# Reshaping a minibinder for KhpA

The starting design is an 86-residue minibinder that rests two helices and a strand against a largely helical face of KhpA, an RNA-binding protein from Anaerococcus. All structures and binding changes here are computed predictions, not laboratory observations.

Target sequence, possibly a single domain: MKELVETIVKELVKEKDQVEIEESRNDGEVNIIIHVAESDKGRVIGVRGNIINSIRTIARSAAIKENVKVNIKI

Starting binder: QIRLRLSEDVEFVFDSFEGAYEVARAFYIAFRFLASKQEGTKKLIKRMRKMFKFIEKLLKSGKGKKLLHKKLQNFMKEALKQIRSF

Co-folded model of the target and the binder:
């Protein structure tokens, strides 16, 4: 999960070296925290939140077989 | 205003074709990564096909900036070709 999210985020930002993805797993939940440079937050959120919501949809689609709830914050 | 509904719980609202292109590109990046890992991507591929078909229909029926419109068409053609090989 972390690697998938990291790959997407790094393609969206200017400061690729400041990208850090935290992943934690608790009983049927996967929690992802996206860290990027302050100047790159808008690129990851996107207009109307469309980009961050795309990332959420992608992660949840990829996690179907795991039967986990995916939460993503930035 | 352009609406793309992937499921009962997943809907995107775009103000422009540029917004649609950004979302399509995010999904394609994910597809390429998961395919390179040979992981199960069936659900993601289904959603991507639905999204790409919707955007293709919008391009045929709508008006936008000619350059962006062409770029999006070329991207969609390439992406659909790659997806069909899986």
């Amino acid at each position: 999960m972390k690697e998938l999210v990291e790959t997407i985020v790094k393609e969206l930002v200017k400061e690729k070296d400041q990208v850090e993805i935290e992943e934690s797993r608790n009983d049927g939940e996967v929690n992802i925290i996206i860290h990027v440079a302050e100047s790159d937050k808008g690129r990851v959120i996107g207009v109307r939140g469309n980009i961050i919501n795309s990332i959420r949809t992608i992660a949840r689609s990829a996690a179907i077989k795991e039967n986990v709830k995916v939460n993503i914050k930035i | 205003q352009i609406r793309l509904r992937l499921s009962e719980d997943v809907e995107f609202v775009f103000d422009s074709f540029e917004g649609a292109y950004e979302v399509a590109r995010a999904f394609y990046i994910a597809f390429r990564f998961l395919a390179s890992k040979q992981e199960g991507t069936k659900k993601l591929i289904k959603r991507m096909r639905k999204m790409f078909k919707f955007i293709e229909k919008l391009l045929k029926s709508g008006k936008g900036k000619k350059l962006l419109h062409k770029k999006l068409q070329n991207f969609m053609k390439e992406a659909l070709k790659q997806i069909r090989s899986f």

The binder's first helix covers a hydrophobic patch formed by target L4, I8 and I58. Its second strand runs past target N50, and its second helix reaches target S61 and I64. Each mutant is made from the best design so far, the current lead, and compared with it. Residues belong to the binder unless marked as the target's.

## 1. What does A26->V do?

A26, in the first helix, only grazes target I8, S54 and I58.

Prediction: The change is advantageous, and this mutant becomes the current lead. Valine settles against target L12, I51 and S54, probably filling a mostly hydrophobic space that alanine leaves open.

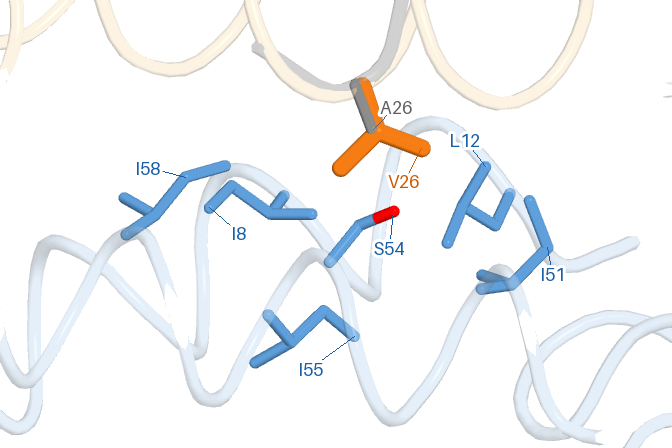
A26->V, with the old side chain gray, the new one orange, and target residues including L12, I51 and S54 blue. These views use one predicted model apiece and draw its polar contacts as dashes; the text follows the consensus of the predictions, so the two can differ.

## 2. How do E22->D, T41->K and K43->S fare?

First-helix E22 brushes target I51. In the second helix, T41 meets target A62 and K43 meets target I64.

Prediction: Together they are damaging. D22 remains peripheral, K41 finds no stable partner, and S43 only skims the surface. A looser second helix may explain the result.

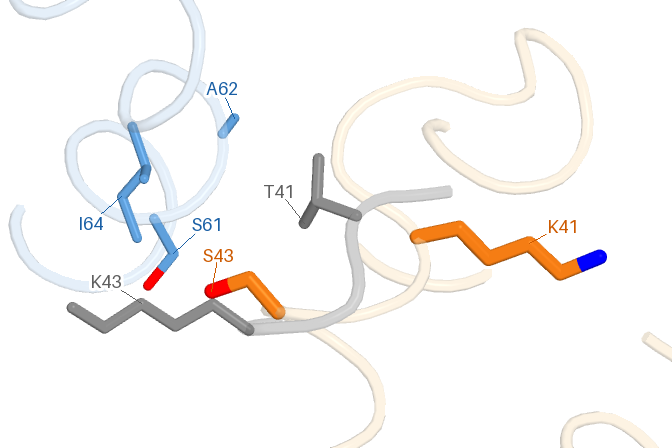
K43->S and T41->K beside target S61, A62 and I64.

## 3. What happens with V23->Y and R47->N?

First-helix V23 touches target N50. Second-helix R47 lies against target T57 and hydrogen-bonds to target S61.

Prediction: This pair is severely damaging. The binder cannot be placed reliably, so there are no contacts to interpret. Crowding by tyrosine and the loss of arginine's reach are both possible causes.

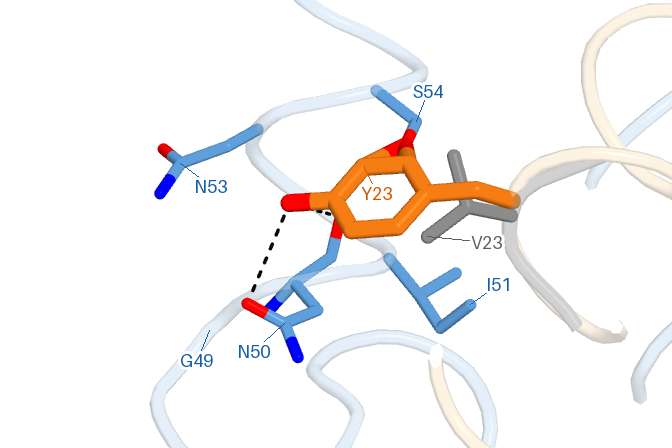
V23->Y near target N50, I51, N53 and S54.

## 4. What follows from A30->W?

A30 points from the first helix toward target I8 and I58.

Prediction: The much larger residue is tolerated, without displacing the lead. Tryptophan also reaches target L4, I55 and A59, and the third helix gains contacts. V26 and F27 lose some of theirs, which may cancel the benefit.

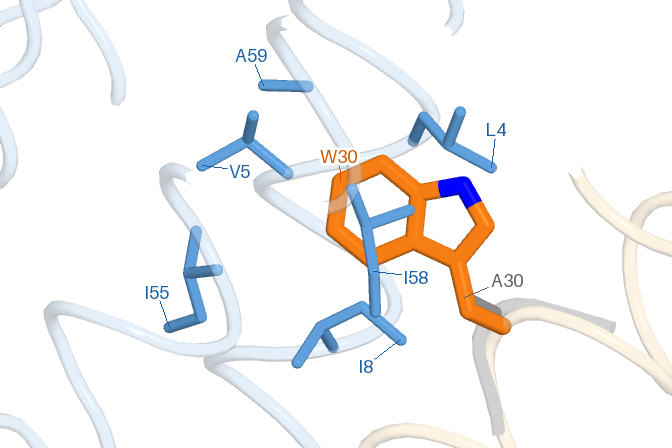
A30->W among target L4, I8, I55, I58 and A59.

## 5. How does K37->H affect binding?

K37, in the first helix, forms a salt bridge with target E3.

Prediction: Expected binding is essentially unchanged, and the lead stays. Histidine makes no lasting contact, suggesting that the bridge contributes little, as is common for charge pairs exposed to water.

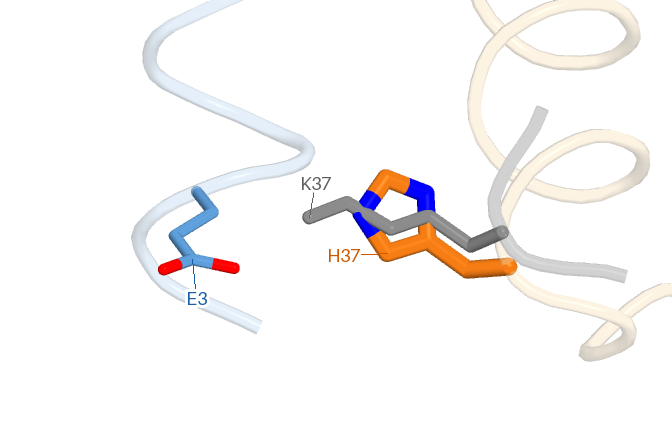
K37->H beside target E3.

## 6. What comes of V10->F and F27->W?

V10, on the second strand, touches target T57. First-helix F27 covers target S54, T57 and I58.

Prediction: The combination is damaging. Both positions keep their partners, and W27 adds a hydrogen bond to target S54, which V26 no longer touches. The larger rings may crowd the fit, though the contacts give no clear cause.

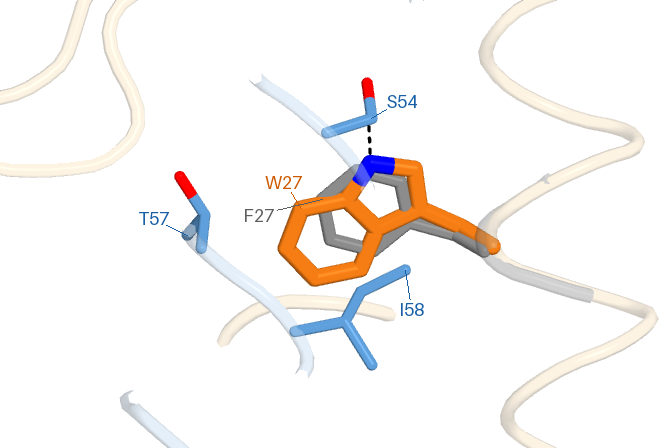
F27->W against target S54, T57 and I58.

## 7. What do R25->A, I29->V and F33->Y do?

Along the first helix, R25 hydrogen-bonds to the backbone of target E11, I29 meets target I8 and E11, and F33 covers target E3, L4 and T7.

Prediction: The trio is tolerated but not adopted. A25 loses the backbone bond, while V29 adds target T7 and Y33 hydrogen-bonds to target E3 with its ring contacts intact. Gains and losses seem to balance.

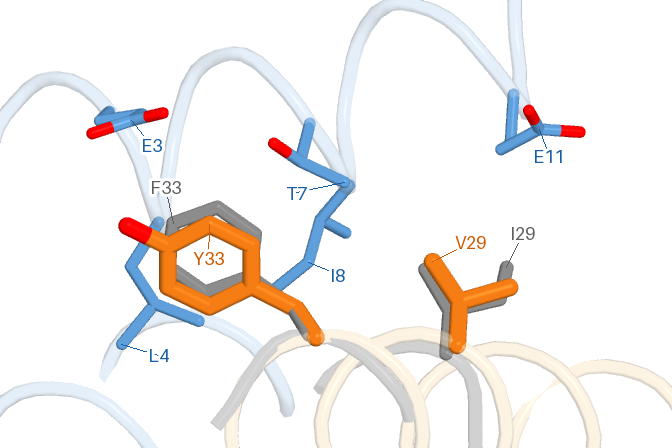
F33->Y and I29->V along target E3, L4, T7, I8 and E11.

## 8. How do Q1->R, F27->E and L44->I fare?

Terminal Q1 brushes target R48, F27 covers target S54, T57 and I58, and second-helix L44 touches target I58 and S61.

Prediction: These changes are damaging. R1 puts a positive charge near positive target R48, while E27 and I44 each retain only target I58. Repulsion, lost packing and a carboxylate against a hydrophobic surface could all contribute.

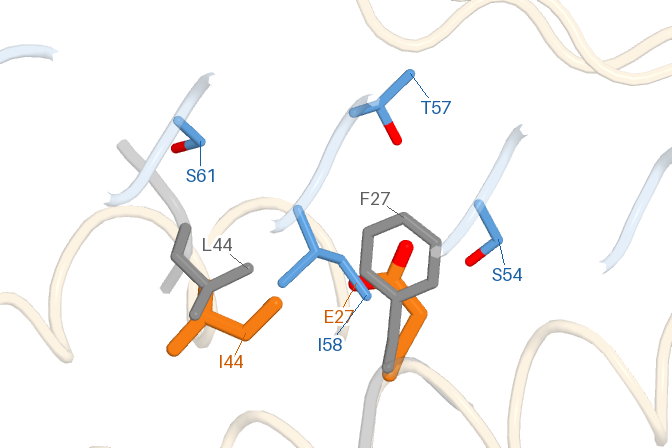
F27->E and L44->I near target S54, T57, I58 and S61.

## 9. What about Q1->Y with V13->D?

Q1 scarcely reaches target R48. Second-strand V13 leans on that arginine and makes a backbone hydrogen bond to target N50.

Prediction: The effect is damaging. Y1 has no stable contact, while D13 keeps both interactions and adds a salt bridge to target R48. The contacts do not explain the decline, although aspartate generally suits strands poorly.

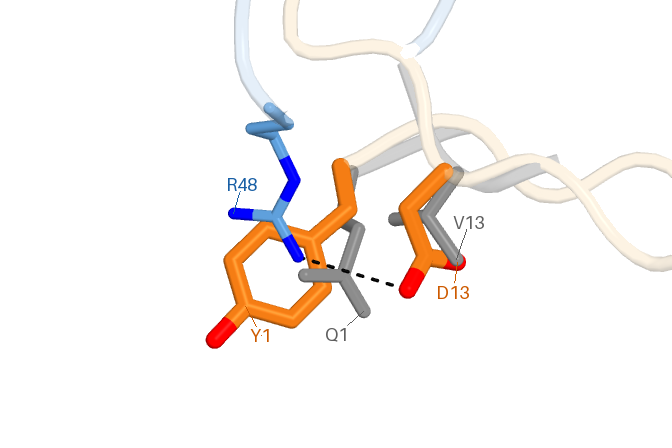
V13->D and Q1->Y around target R48.

## 10. What happens with F12->A and V26->Q?

Second-strand F12 spreads across target N50, N53 and S54. V26 sits against target L12, I51 and S54.

Prediction: The pair is strongly damaging. A12 loses touch with the target, and V13, F14 and V23 also shed contacts. Q26 hydrogen-bonds to target S54 but brings a polar group beside target I8 and L12. Either the missing ring or that mismatch could be responsible.

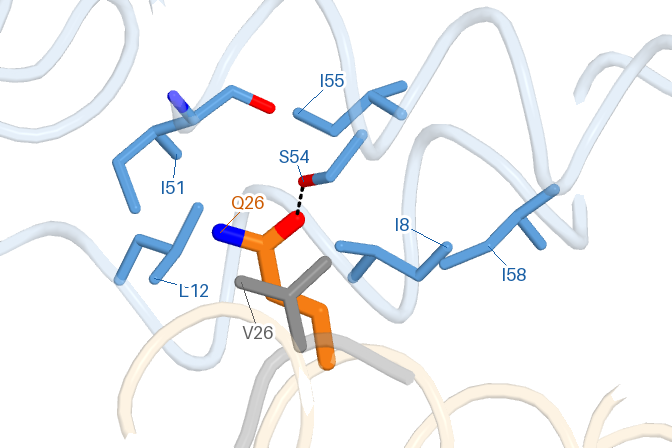
V26->Q among target I8, L12, I51 and S54.

## 11. What comes of L4->M and F14->R?

The binder's L4, in the first strand, has no regular contact with the target. Second-strand F14 rests on target N50.

Prediction: This mutant is strongly advantageous and becomes the current lead. R14 keeps its partner and hydrogen-bonds to the backbone of target V47, while M4 stays off the interface. Third-helix I83 gains target S61 and A62, hinting that the binder sits differently. Neither change can be credited alone.

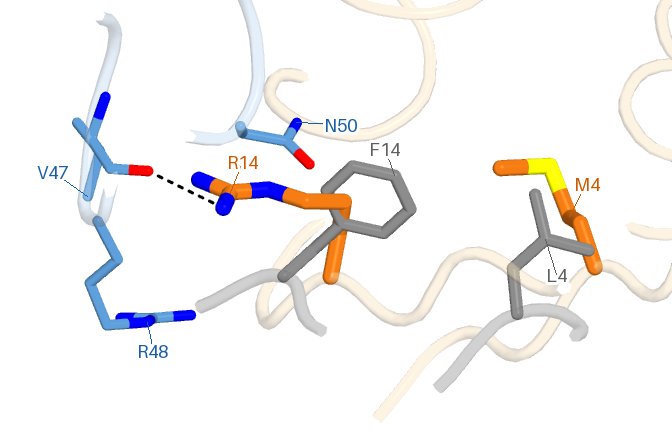
F14->R and L4->M, with target V47, R48 and N50.

## 12. What do V10->W, V23->S and F86->R do?

V10 touches target T57. V23 now only grazes target N50 and S54, and terminal F86 brushes target K65.

Prediction: The set is severely damaging. S23 hydrogen-bonds to target S54 and R86 makes a backbone bond to target K65, but W10 disengages, F12 loses packing and R25 loses its backbone bond to target E11. The new polar contacts apparently cannot make up for a disturbed strand.

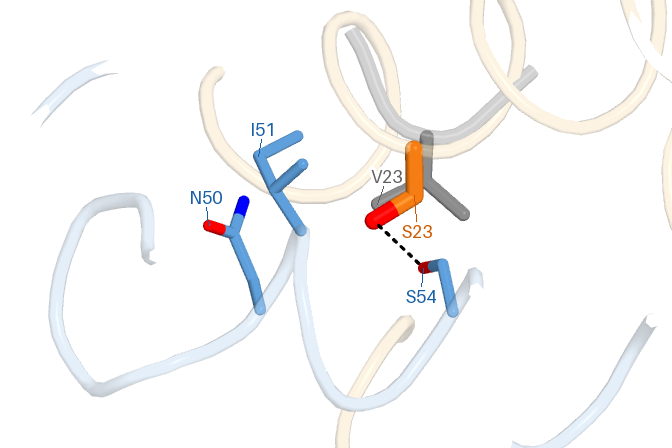
V23->S beside target N50, I51 and S54.

## 13. How do R14->F, E22->Q and L59->F fare?

R14 touches target N50 and bonds to the backbone of target V47. E22 skims target I51, and second-helix L59 lies off the interface.

Prediction: The combination is advantageous, giving a new current lead. F14 gives up the backbone bond, Q22 stays peripheral and F59 has no stable target contact, while D15 gains packing against target R48. These contacts explain little. Better internal packing or less negative charge might help, and the arginine at 14 appears dispensable.

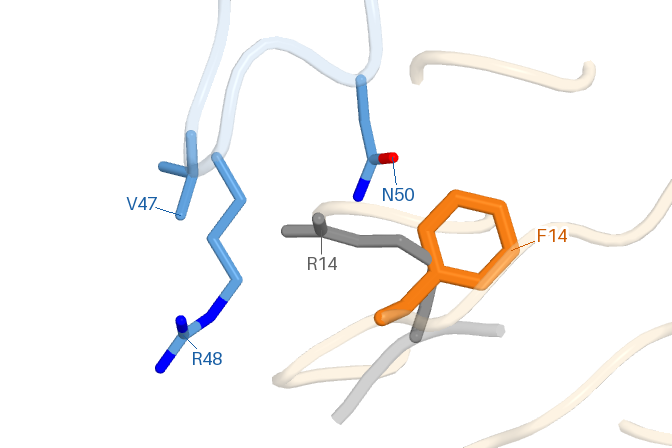
R14->F near target V47, R48 and N50.

## 14. What about R25->K with L34->I?

In the first helix, R25 holds target E11 through a salt bridge and a bond to its backbone, while L34 meets target L4.

Prediction: The swaps are tolerated, leaving the lead in place. I34 preserves the hydrophobic contact, but K25 lets go of the target. This charge pair, too, looks optional.

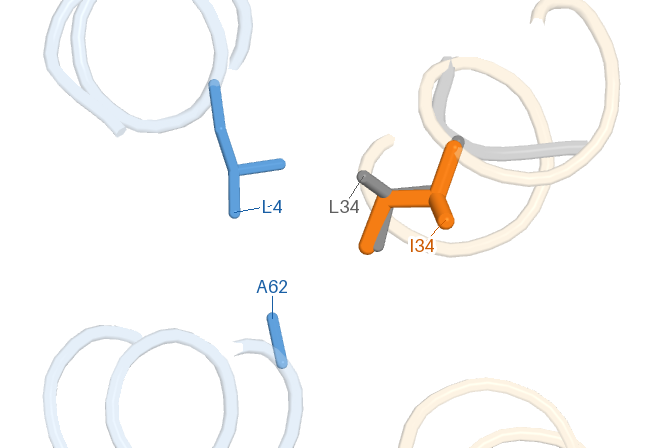
L34->I with target L4 and A62.

## 15. What follows from D15->E?

D15, in the loop after the second strand, lies against target R48 and forms a salt bridge with it.

Prediction: The change is neutral and is not kept. Glutamate maintains the bridge and also reaches target V47, so either acid seems to fit.

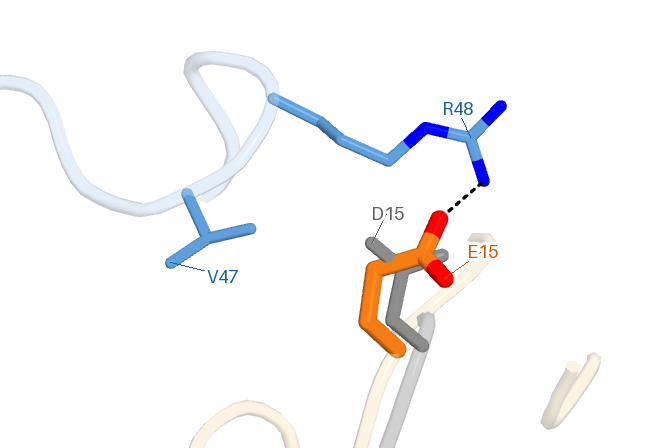
D15->E beside target V47 and R48.

## 16. What does V13->A do?

In the current lead, V13 engages the target through its backbone hydrogen bond to target N50.

Prediction: Alanine is tolerated, with no change of lead. The bond survives, presumably because it needs no particular side chain.

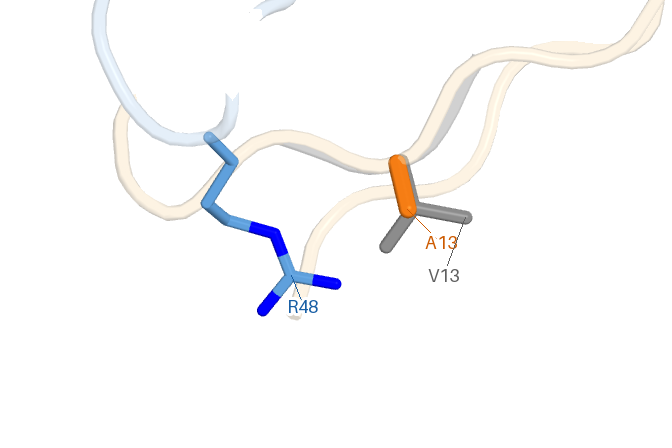
V13->A near target R48.

## 17. What happens with V26->A, A30->G and K70->S?

V26 touches target L12 and I51, and A30 touches target I8 and I58. Third-helix K70 has no lasting target contact.

Prediction: The set is tolerated, and the lead stands. A26 and G30 only skim the target, and S70 stays clear. New contacts from F12, F27 and L34 may compensate, suggesting that valine's earlier benefit depends on its surroundings.

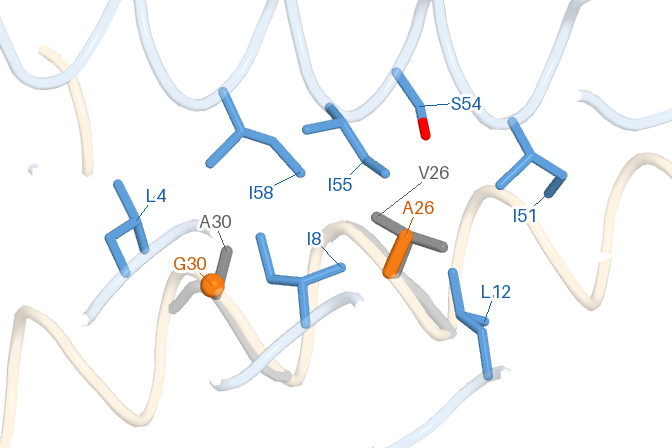
V26->A and A30->G facing target I8, L12, I51 and I58.

## 18. What comes of F27->I, F33->M and L34->W?

On the first helix, F27 meets target I58, F33 covers target E3, L4 and T7, and L34 touches target L4.

Prediction: Together these are strongly damaging. All three keep their partners, and W34 adds target A62, but A30 loses target I8 and I83 loses target I58. Since the replacements remain hydrophobic, shape is the likelier problem.

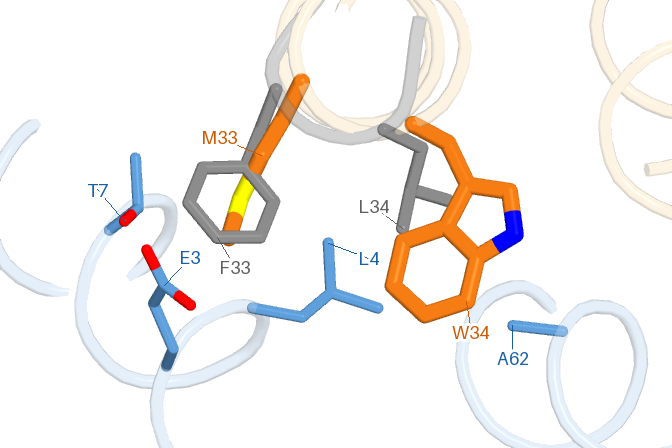
F33->M and L34->W beside target E3, L4, T7 and A62.

## 19. How do A30->R, F33->Y and R84->K fare?

A30 faces target I8 and I58, and F33 covers target E3, L4 and T7. Third-helix R84 lies along target S61 and I64.

Prediction: The result is damaging. R30 enters the hydrophobic patch, while Y33 and K84 trade packing for hydrogen bonds to target E3 and K65, respectively. Tryptophan at 30 and tyrosine at 33 are tolerated in earlier mutants, so burying arginine's charge is a plausible, unproven cause.

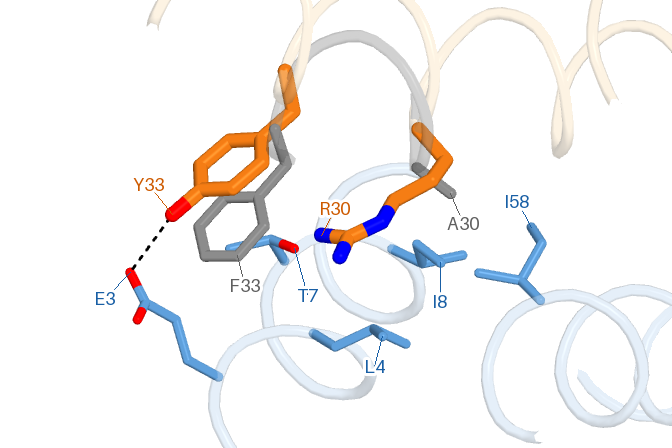
A30->R and F33->Y against target E3, L4, T7, I8 and I58.

## What KhpA wants from a binder

The best design is mutant 13, which carries L4->M, E22->Q, A26->V and L59->F. Together these are predicted to be strongly advantageous over the start, with a confidently modelled interface.

Final binder: QIRMRLSEDVEFVFDSFEGAYQVARVFYIAFRFLASKQEGTKKLIKRMRKMFKFIEKLFKSGKGKKLLHKKLQNFMKEALKQIRSF

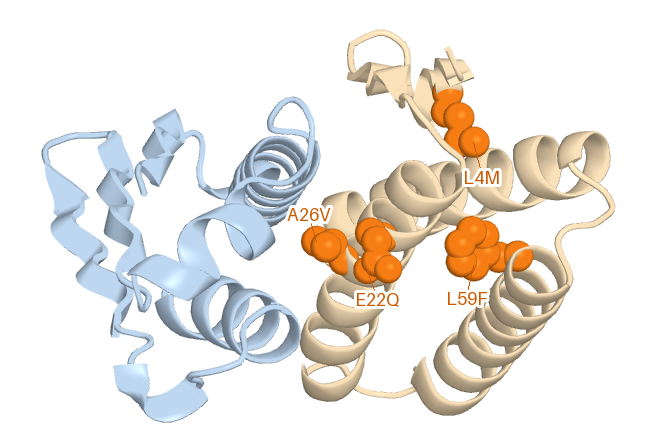
The final complex, with the target pale blue, the binder pale orange, and side chains that differ from the start as orange spheres.

The predictions favor a hydrophobic helix face over target L4, I8, L12, I51 and I58. That means valine at 26, phenylalanine at 27, an aromatic ring at 33, and aliphatic residues at 29 and 34. Position 30 appears flexible in size but best left uncharged.

They also favor a strand lying close to target N50, N53, S54 and T57, with compact V10, aromatic F12 and a backbone hydrogen bond from position 13. Nearby, V23 touches target N50 and an acid at 15 pairs with target R48. In the final model, third-helix I83 and R84 cover the area around target S61, where the second helix sits at the start.

The salt bridges from 25 and 37 look expendable, and extra hydrogen bonds do not guarantee a predicted gain. Although the evidence comes from combined changes, the predictions argue against charges in the hydrophobic patch, bulky rings at 10, and replacing F12, V23 or F27.